# Tuning a nanobody against a Streptomyces DUF4265 protein

The target is a DUF4265 domain-containing protein from Streptomyces, possibly just one domain of it. The site spans a helix running through F105 and E109, a strand from E121 to Y124, a loop from V127 to P134, and helical W138 and K139.

Target sequence: MESQQGATADEVVAVTPVDDGHYLVRLSPGFCRGIAAGDVIAYDERNKSARVVERGGNIAVQVFHARVPADVIESFKGNAATIGGRVDGELESLVVLTFPVRVGFPSIESLLATLPEDGVEWEYGNVFDEQGEPLTWWKDIA

Starting nanobody: EVQLVESGGGLVQAGGSLRLSCVASGINDEFMAPAWYRQPPGNERDWVATIQRPRTYYADSVKGRFTVSRDNAKNTLYLQMNSLEPEDTATYYCWDLSNDIWGQGTLVTVSS

Computed backbone of the complex, before any changes:
Amino acid sequence: MESQQGATADEVVAVTPVDDGHYLVRLSPGFCRGIAAGDVIAYDERNKSARVVERGGNIAVQVFHARVPADVIESFKGNAATIGGRVDGELESLVVLTFPVRVGFPSIESLLATLPEDGVEWEYGNVFDEQGEPLTWWKDIA
Amino acid sequence: EVQLVESGGGLVQAGGSLRLSCVASGINDEFMAPAWYRQPPGNERDWVATIQRPRTYYADSVKGRFTVSRDNAKNTLYLQMNSLEPEDTATYYCWDLSNDIWGQGTLVTVSS
Repeated sequence: MESQQGATADEVVAVTPVDDGHYLVRLSPGFCRGIAAGDVIAYDERNKSARVVERGGNIAVQVFHARVPADVIESFKGNAATIGGRVDGELESLVVLTFPVRVGFPSIESLLATLPEDGVEWEYGNVFDEQGEPLTWWKDIA
Repeated sequence: EVQLVESGGGLVQAGGSLRLSCVASGINDEFMAPAWYRQPPGNERDWVATIQRPRTYYADSVKGRFTVSRDNAKNTLYLQMNSLEPEDTATYYCWDLSNDIWGQGTLVTVSS
């Protein structure tokens, strides 16, 4: 598992230490995969890698957009909030959303389907592993 | 209510090809079945391929031989299987992440 930090990276993973070598993720990252806000991770400084110790019950969604009108993006962010999501990060062409698992994949995907197909790509940040195999951690939390 | 139906399985000789289909029905929303799995006889279900908008991913054992794709107009997910080997013999399932449902499977038998 990989995380990104640094002045030149444009992304900082916001964490709070909770034990020696363990950190609570406060905001879902835009590029680091496999984690979301609320997860407790174990970070290995030697290998610069992170492992999830405990899932925090949130789904991360990374929305990449190009040439989409700003009012469409602002409306989308507002609609995400109405179903229980929040914006955890934003760059000019990226919106990072965090949804509690209880919102449900159908509701999240219905919201995402309101975006134009042209110029928009989105990915779950923590639903698939690095190889693309589906994880199943959310089935245990319901 | 949502149902997934796989089809296209059958008996094929090693080196051959098959194209599997997974059709979703009973859904008003966009079909979001991101993964194919397979269950070899007497074994557990193994991951084969995923679509994670817009990217595709494959298990190492099938990479370069299998291609996953979708046809949104027909609400259908496809798995093109080329250069089949006897180890590919399995019941193939599609999985819809959104609704957490599985199809009933389609059997692929690859003879040597």

Numbering is sequential along each chain, not by an antibody scheme. Mutations are always in the nanobody, and the partners they contact are the target's. All structures and effects on binding are computed, with none tested by experiment. Each step mutates the current lead, initially the starting nanobody.

## 1. T50H and P54V

Problem: In CDR2, T50 rests against target F128 and hydrogen bonds to the G132 backbone, while P54 contacts E121. What do T50H and P54V do?

Solution: The variant is a far poorer predicted binder and cannot be placed reliably. Histidine may be too bulky for threonine's spot, though the valine could also contribute.

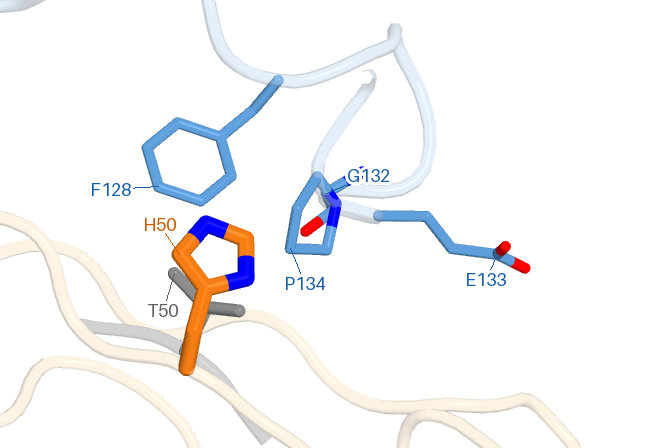
T50H beside target F128 and G132, with the old side chain gray, the new one orange and target residues blue. Each close-up shows one of several predicted models, with close polar atoms joined by dashes; the discussion ignores those that don't recur across predictions.

## 2. Q52G and P54S

Problem: Q52 lies against target E123 and F128, and P54 against E121. How does CDR2 respond to Q52G and P54S?

Solution: Again we get a far poorer predicted binder, with no dependable pose. Glycine removes the side chain at 52, and both mutations may loosen the loop.

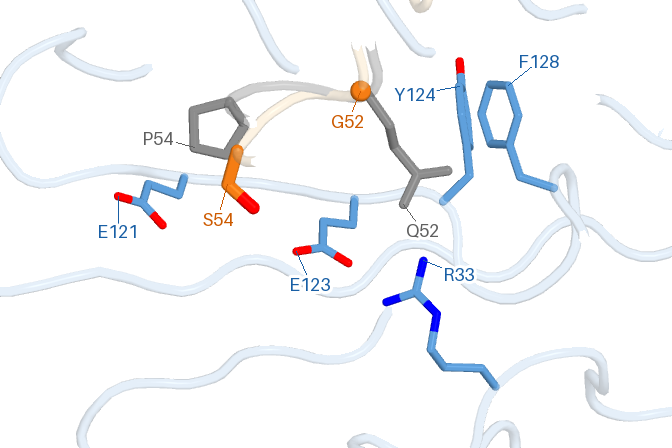
Q52G and P54S, overlaid on the earlier pose, near target E121, E123 and F128.

## 3. Q52G and R53G

Problem: R53 only grazes target W122. What if R53G accompanies Q52G, at the position touching E123 and F128?

Solution: This too is a far poorer predicted binder, of uncertain placement. Suspicion falls on the shared Q52G, although it is never tested alone.

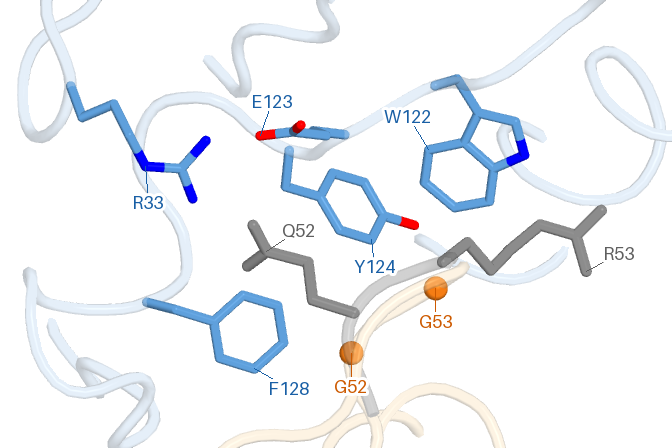
Q52G and R53G near target W122, E123 and F128.

## 4. T50V and L97I

Problem: T50 meets target F128 and G132, and CDR3's L97 nestles against F105, V127 and F128. Do the similarly sized replacements T50V and L97I matter?

Solution: They yield a far poorer predicted binder with no trustworthy pose. Valine lacks the hydroxyl for a hydrogen bond, and isoleucine branches closer to the backbone. Either could spoil a close fit.

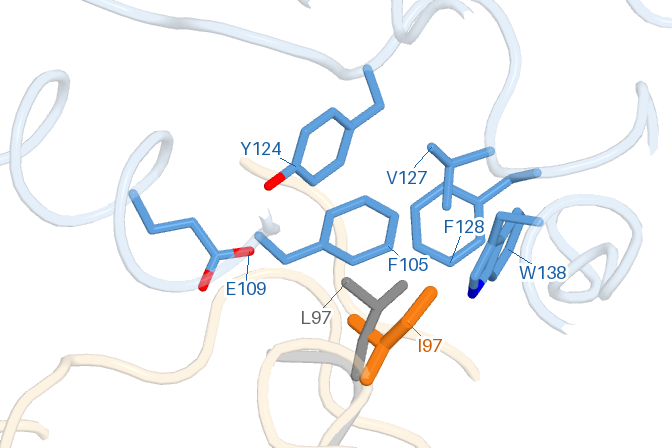
L97I, overlaid on the earlier pose, near target F105, V127 and F128.

## 5. R53E and D100E

Problem: R53 brushes target W122, and CDR3's D100 forms a salt bridge with K139. What follows from R53E and D100E?

Solution: The result is a poorer predicted binder. E53 finds no stable partner, while E100 touches K139 and hydrogen bonds to W138 but loses the salt bridge. Nanobody S98 also loses its hydrogen bond to E109. The longer acid may shift CDR3, and E53 adds negative charge near an acidic strand.

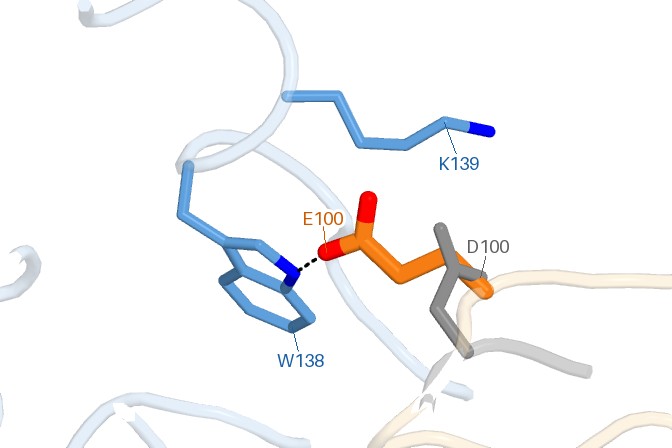
D100E beside target W138 and K139.

## 6. A33S and N99Y

Problem: Neither A33 in CDR1 nor N99 in CDR3 touches the target consistently. Can A33S and N99Y make a difference?

Solution: The pair gives a better predicted binder, which becomes the current lead. S33 hydrogen bonds to target E109, while Y99 has no lasting contact, and nanobody L97 trades F128 for Y124. A small hydroxyl donor suits a carboxylate, so S33 is the likelier contributor, though it is not isolated.

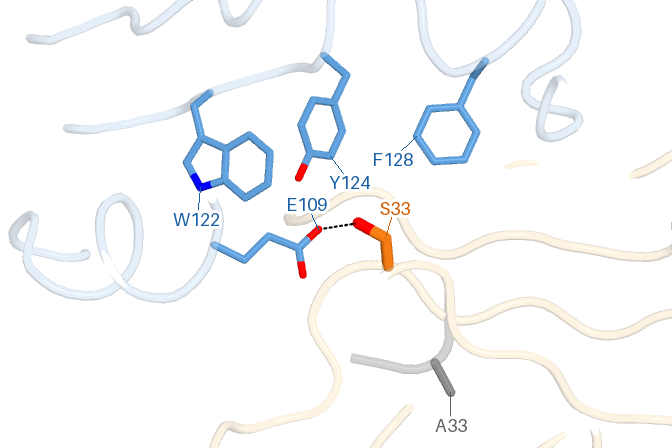
A33S near target E109 and W122, with the old binder overlaid on the new pose.

## 7. D29S and L97T

Problem: CDR1's D29 hydrogen bonds to target S110, and L97 now sits among F105, Y124, V127 and W138. How do D29S and L97T fare?

Solution: They make a far poorer predicted binder. S29 loses its partner, and T97 only skims the hydrophobic cluster. Threonine is probably too short and polar to fill leucine's place.

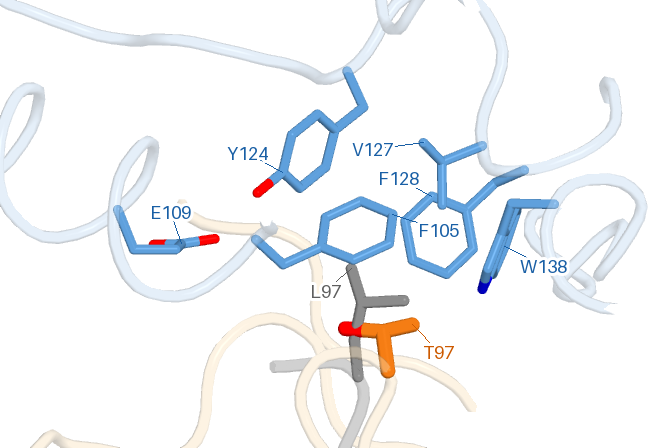
L97T among target F105, Y124, V127 and W138.

## 8. T50W and R55Y

Problem: T50 contacts target F128 and G132, while CDR2's R55 forms salt bridges with E121 and E123. What about two aromatics, T50W and R55Y?

Solution: A far poorer predicted binder results, without a credible pose. Tyrosine cannot supply arginine's positive charge, and tryptophan probably crowds the target loop.

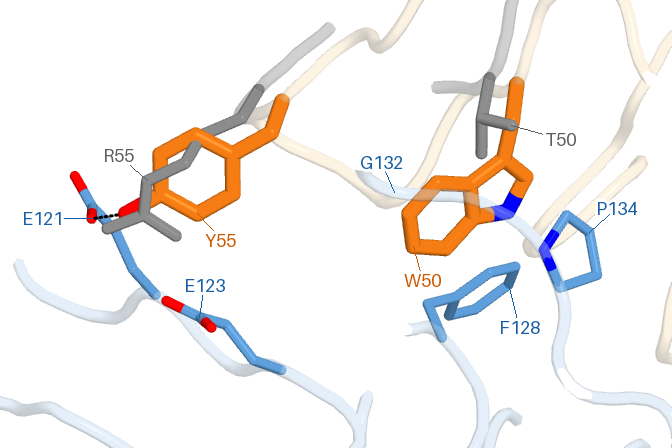
R55Y and T50W near target E121, E123, F128 and G132.

## 9. R53G and P54S

Problem: R53 now grazes target E117, and P54 grazes E121. What happens when R53G and P54S are combined?

Solution: This is a better predicted binder and the new current lead. Both new residues touch the target only lightly, but nanobody Q52 gains contact with Y124 and a hydrogen bond to its backbone, and M32 reaches A113. A more flexible turn may let Q52 settle in. That further implicates Q52G in steps 2 and 3, although the background has changed.

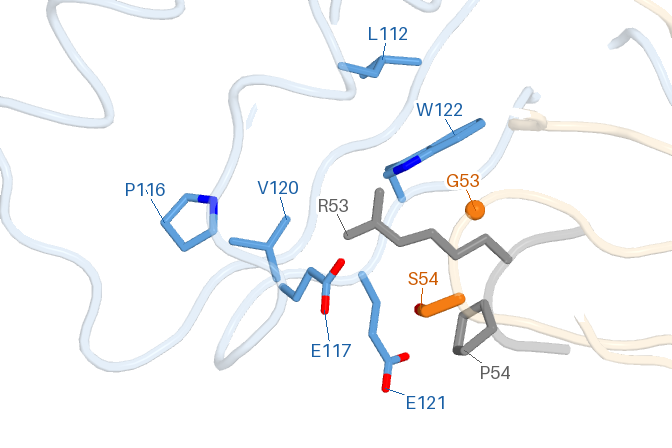
R53G and P54S near target E117, E121 and W122.

## 10. Y57V and S98T

Problem: CDR2's Y57 covers target Q131 and G132. CDR3's S98 touches F105 and P106 and hydrogen bonds to E109. What do Y57V and S98T bring?

Solution: They produce a poorer predicted binder. V57 reaches only G132, while T98 keeps the hydrogen bond but loses F105. Nanobody D29 and Q52 lose hydrogen bonds too. The missing ring or the added methyl may disturb the seating.

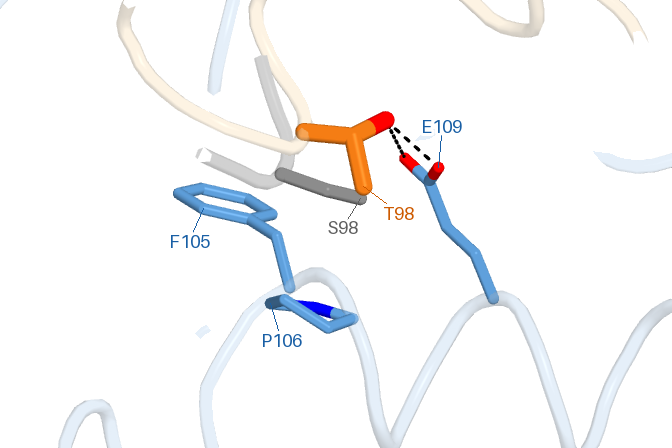
S98T beside target F105, P106 and E109.

## 11. Y57W and S98Q

Problem: Y57 still lies over target Q131 and G132, and S98 against F105, P106 and E109. What if both grow, through Y57W and S98Q?

Solution: We obtain a far poorer predicted binder whose position is unresolved. Crowding at either site is plausible.

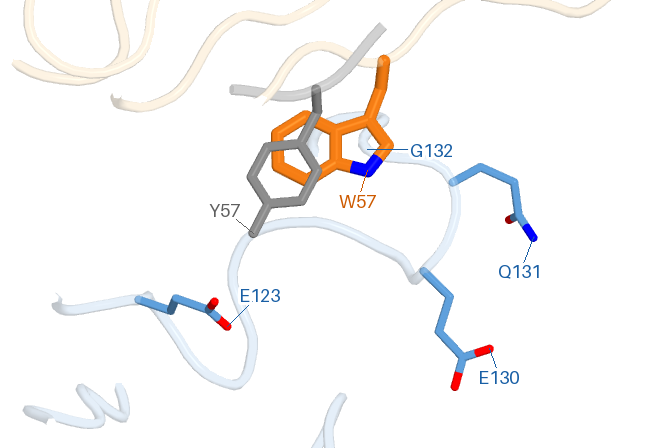
Y57W near target E123, Q131 and G132.

## 12. S33D and S98A

Problem: Nanobody S33 and S98 both hydrogen bond to target E109. What is the effect of S33D with S98A?

Solution: The variant is a poorer predicted binder. D33 touches F128 but puts its negative charge close to E109, and A98 retains only P106. Nanobody D29 and M32 also lose contacts, suggesting that repulsion displaces CDR1.

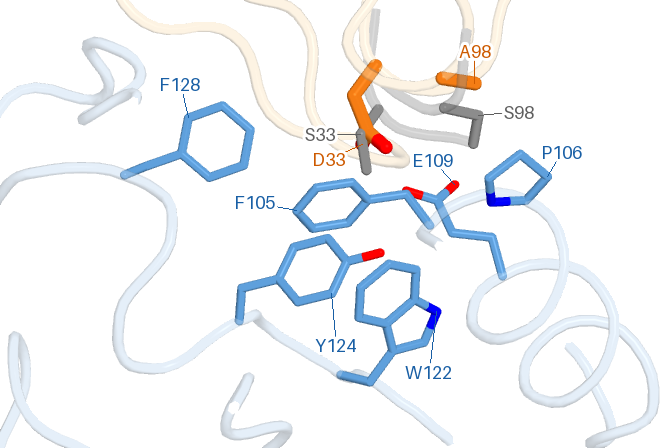
S33D and S98A around target P106, E109 and F128.

## 13. S54H and S98I

Problem: S54 just reaches target E121, while S98 meets F105, P106 and E109. How do S54H and S98I compare?

Solution: Together they give a poorer predicted binder. H54 merely brushes E117, V120 and E121. I98 touches P106 and E109 but loses F105 and the hydrogen bond, and CDR1 sheds contacts. As with threonine, a branched residue at 98 may nudge the helix away.

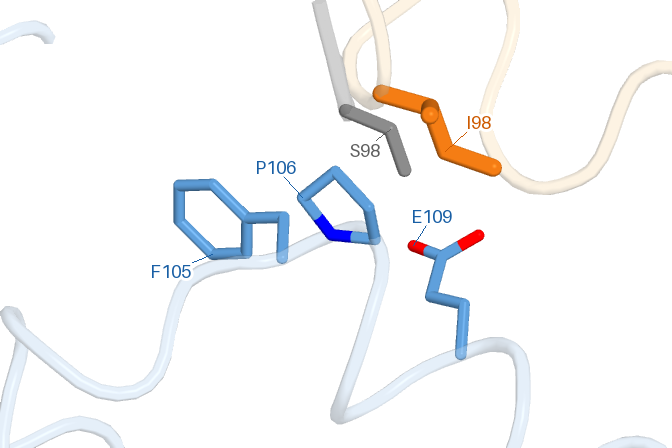
S98I beside target F105, P106 and E109.

## 14. W95I and S98M

Problem: CDR3's W95 leans on target P134, and S98 on F105, P106 and E109. What comes of W95I and S98M?

Solution: The design is a far poorer predicted binder, lacking a reliable pose. Isoleucine cannot offer proline a flat aromatic face, and methionine may overfill position 98.

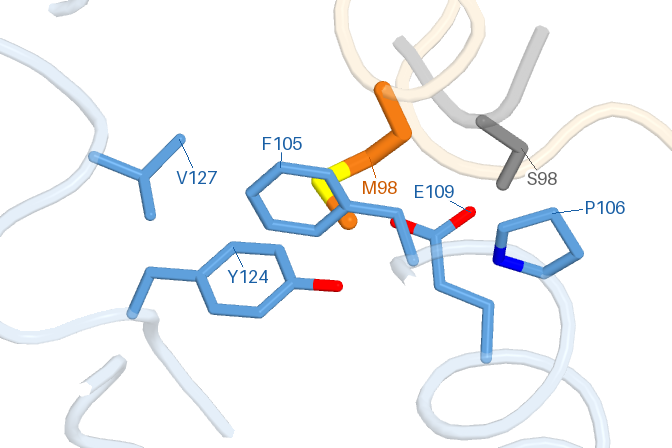
S98M, overlaid on the earlier pose, near target F105, P106 and E109.

## 15. M32L and P34V

Problem: In CDR1, M32 contacts target E109, L112, A113 and W122, while P34 no longer has a consistent partner. What do M32L and P34V change?

Solution: They deliver a far better predicted binder, now the current lead. L32 keeps those partners and adds a hydrogen bond from its backbone to E109. V34 stays out of steady contact, yet nanobody D29 gains A113, and E30 gains P106 and E109. Leucine's shape, the removal of proline's constraint, or both may seat CDR1 closer to the helix.

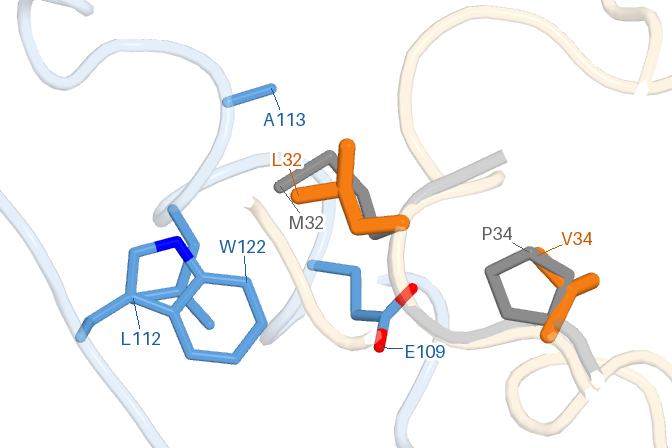
M32L and P34V near target E109, L112, A113 and W122.

## 16. S33R and Y58Q

Problem: S33 now hydrogen bonds to target E109 through both backbone and side chain, and CDR2's Y58 grazes Q131. Where do S33R and Y58Q take us?

Solution: They give a far poorer predicted binder. R33 lies against W122 and F128 instead of pairing with E109, Q58 has no stable contact, and nanobody D29 loses S110 and A113. Despite its complementary charge, arginine seems too long here.

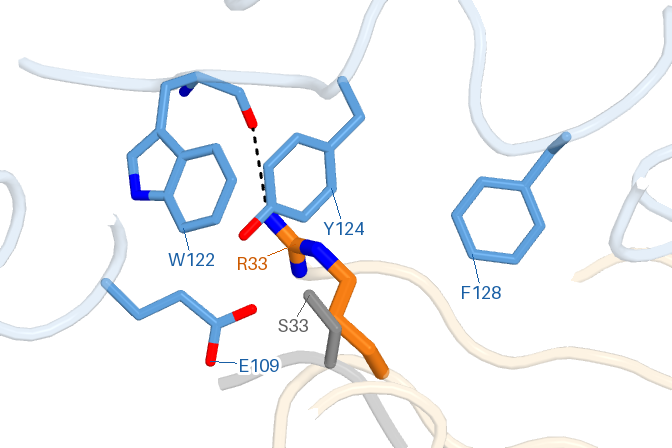
S33R near target E109, W122 and F128.

## 17. Y57F and S98A

Problem: Y57 covers target Q131 and G132 and now hydrogen bonds to E123. S98 touches F105 and P106 and hydrogen bonds to E109. What happens when Y57F and S98A remove both hydroxyls?

Solution: The variant is a comparable predicted binder, and the current lead stays. Both hydrogen bonds vanish, but F57 and A98 keep the other contacts. Size apparently matters more than hydroxyls at these positions, which points toward S33D as the trouble in step 12.

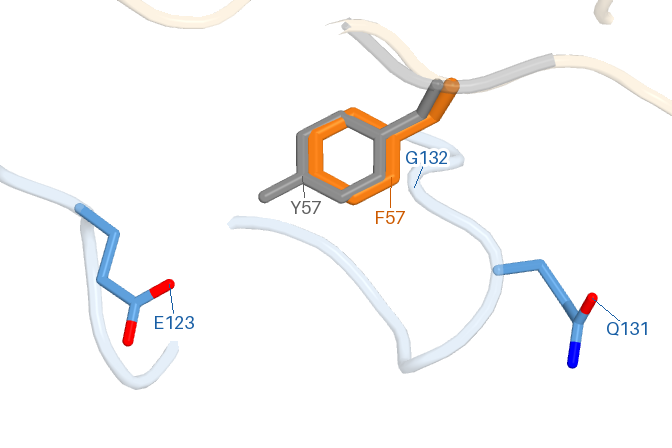
Y57F beside target E123, Q131 and G132.

## What this target wants

The best design comes from step 15 and carries M32L, A33S, P34V, R53G, P54S and N99Y. It is a far better predicted binder than the start, with a confidently modeled interface.

Final nanobody: EVQLVESGGGLVQAGGSLRLSCVASGINDEFLSVAWYRQPPGNERDWVATIQGSRTYYADSVKGRFTVSRDNAKNTLYLQMNSLEPEDTATYYCWDLSYDIWGQGTLVTVSS

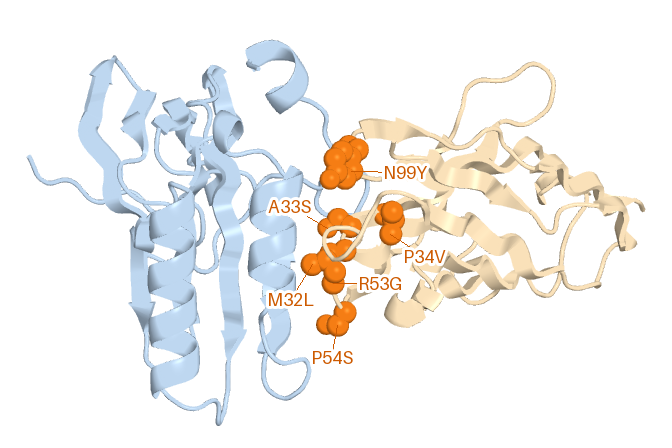
The final complex, with the target pale blue, the nanobody pale orange and side chains that differ from the start as orange spheres.

Because mutations come in pairs, individual preferences remain inferences. Along the target helix, the predictions favor a CDR1 with leucine at 32, a small hydrogen bond donor at 33 facing E109, valine at 34, and D29 reaching S110. In CDR3 they favor L97 in the hydrophobic cluster, serine or alanine at 98, and D100 paired with K139.

Along the strand and loop, they favor T50 at G132, Q52 at Y124, a small, flexible pair at 53 and 54, and positive R55 beside E121 and E123. Tyrosine or phenylalanine suits 57, while W95 and framework Y37 and W47 surround P134.

The predictions argue against an acid or a long side chain at 33, extra bulk at 98, branching next to the backbone at 97, and giving up T50 or Q52.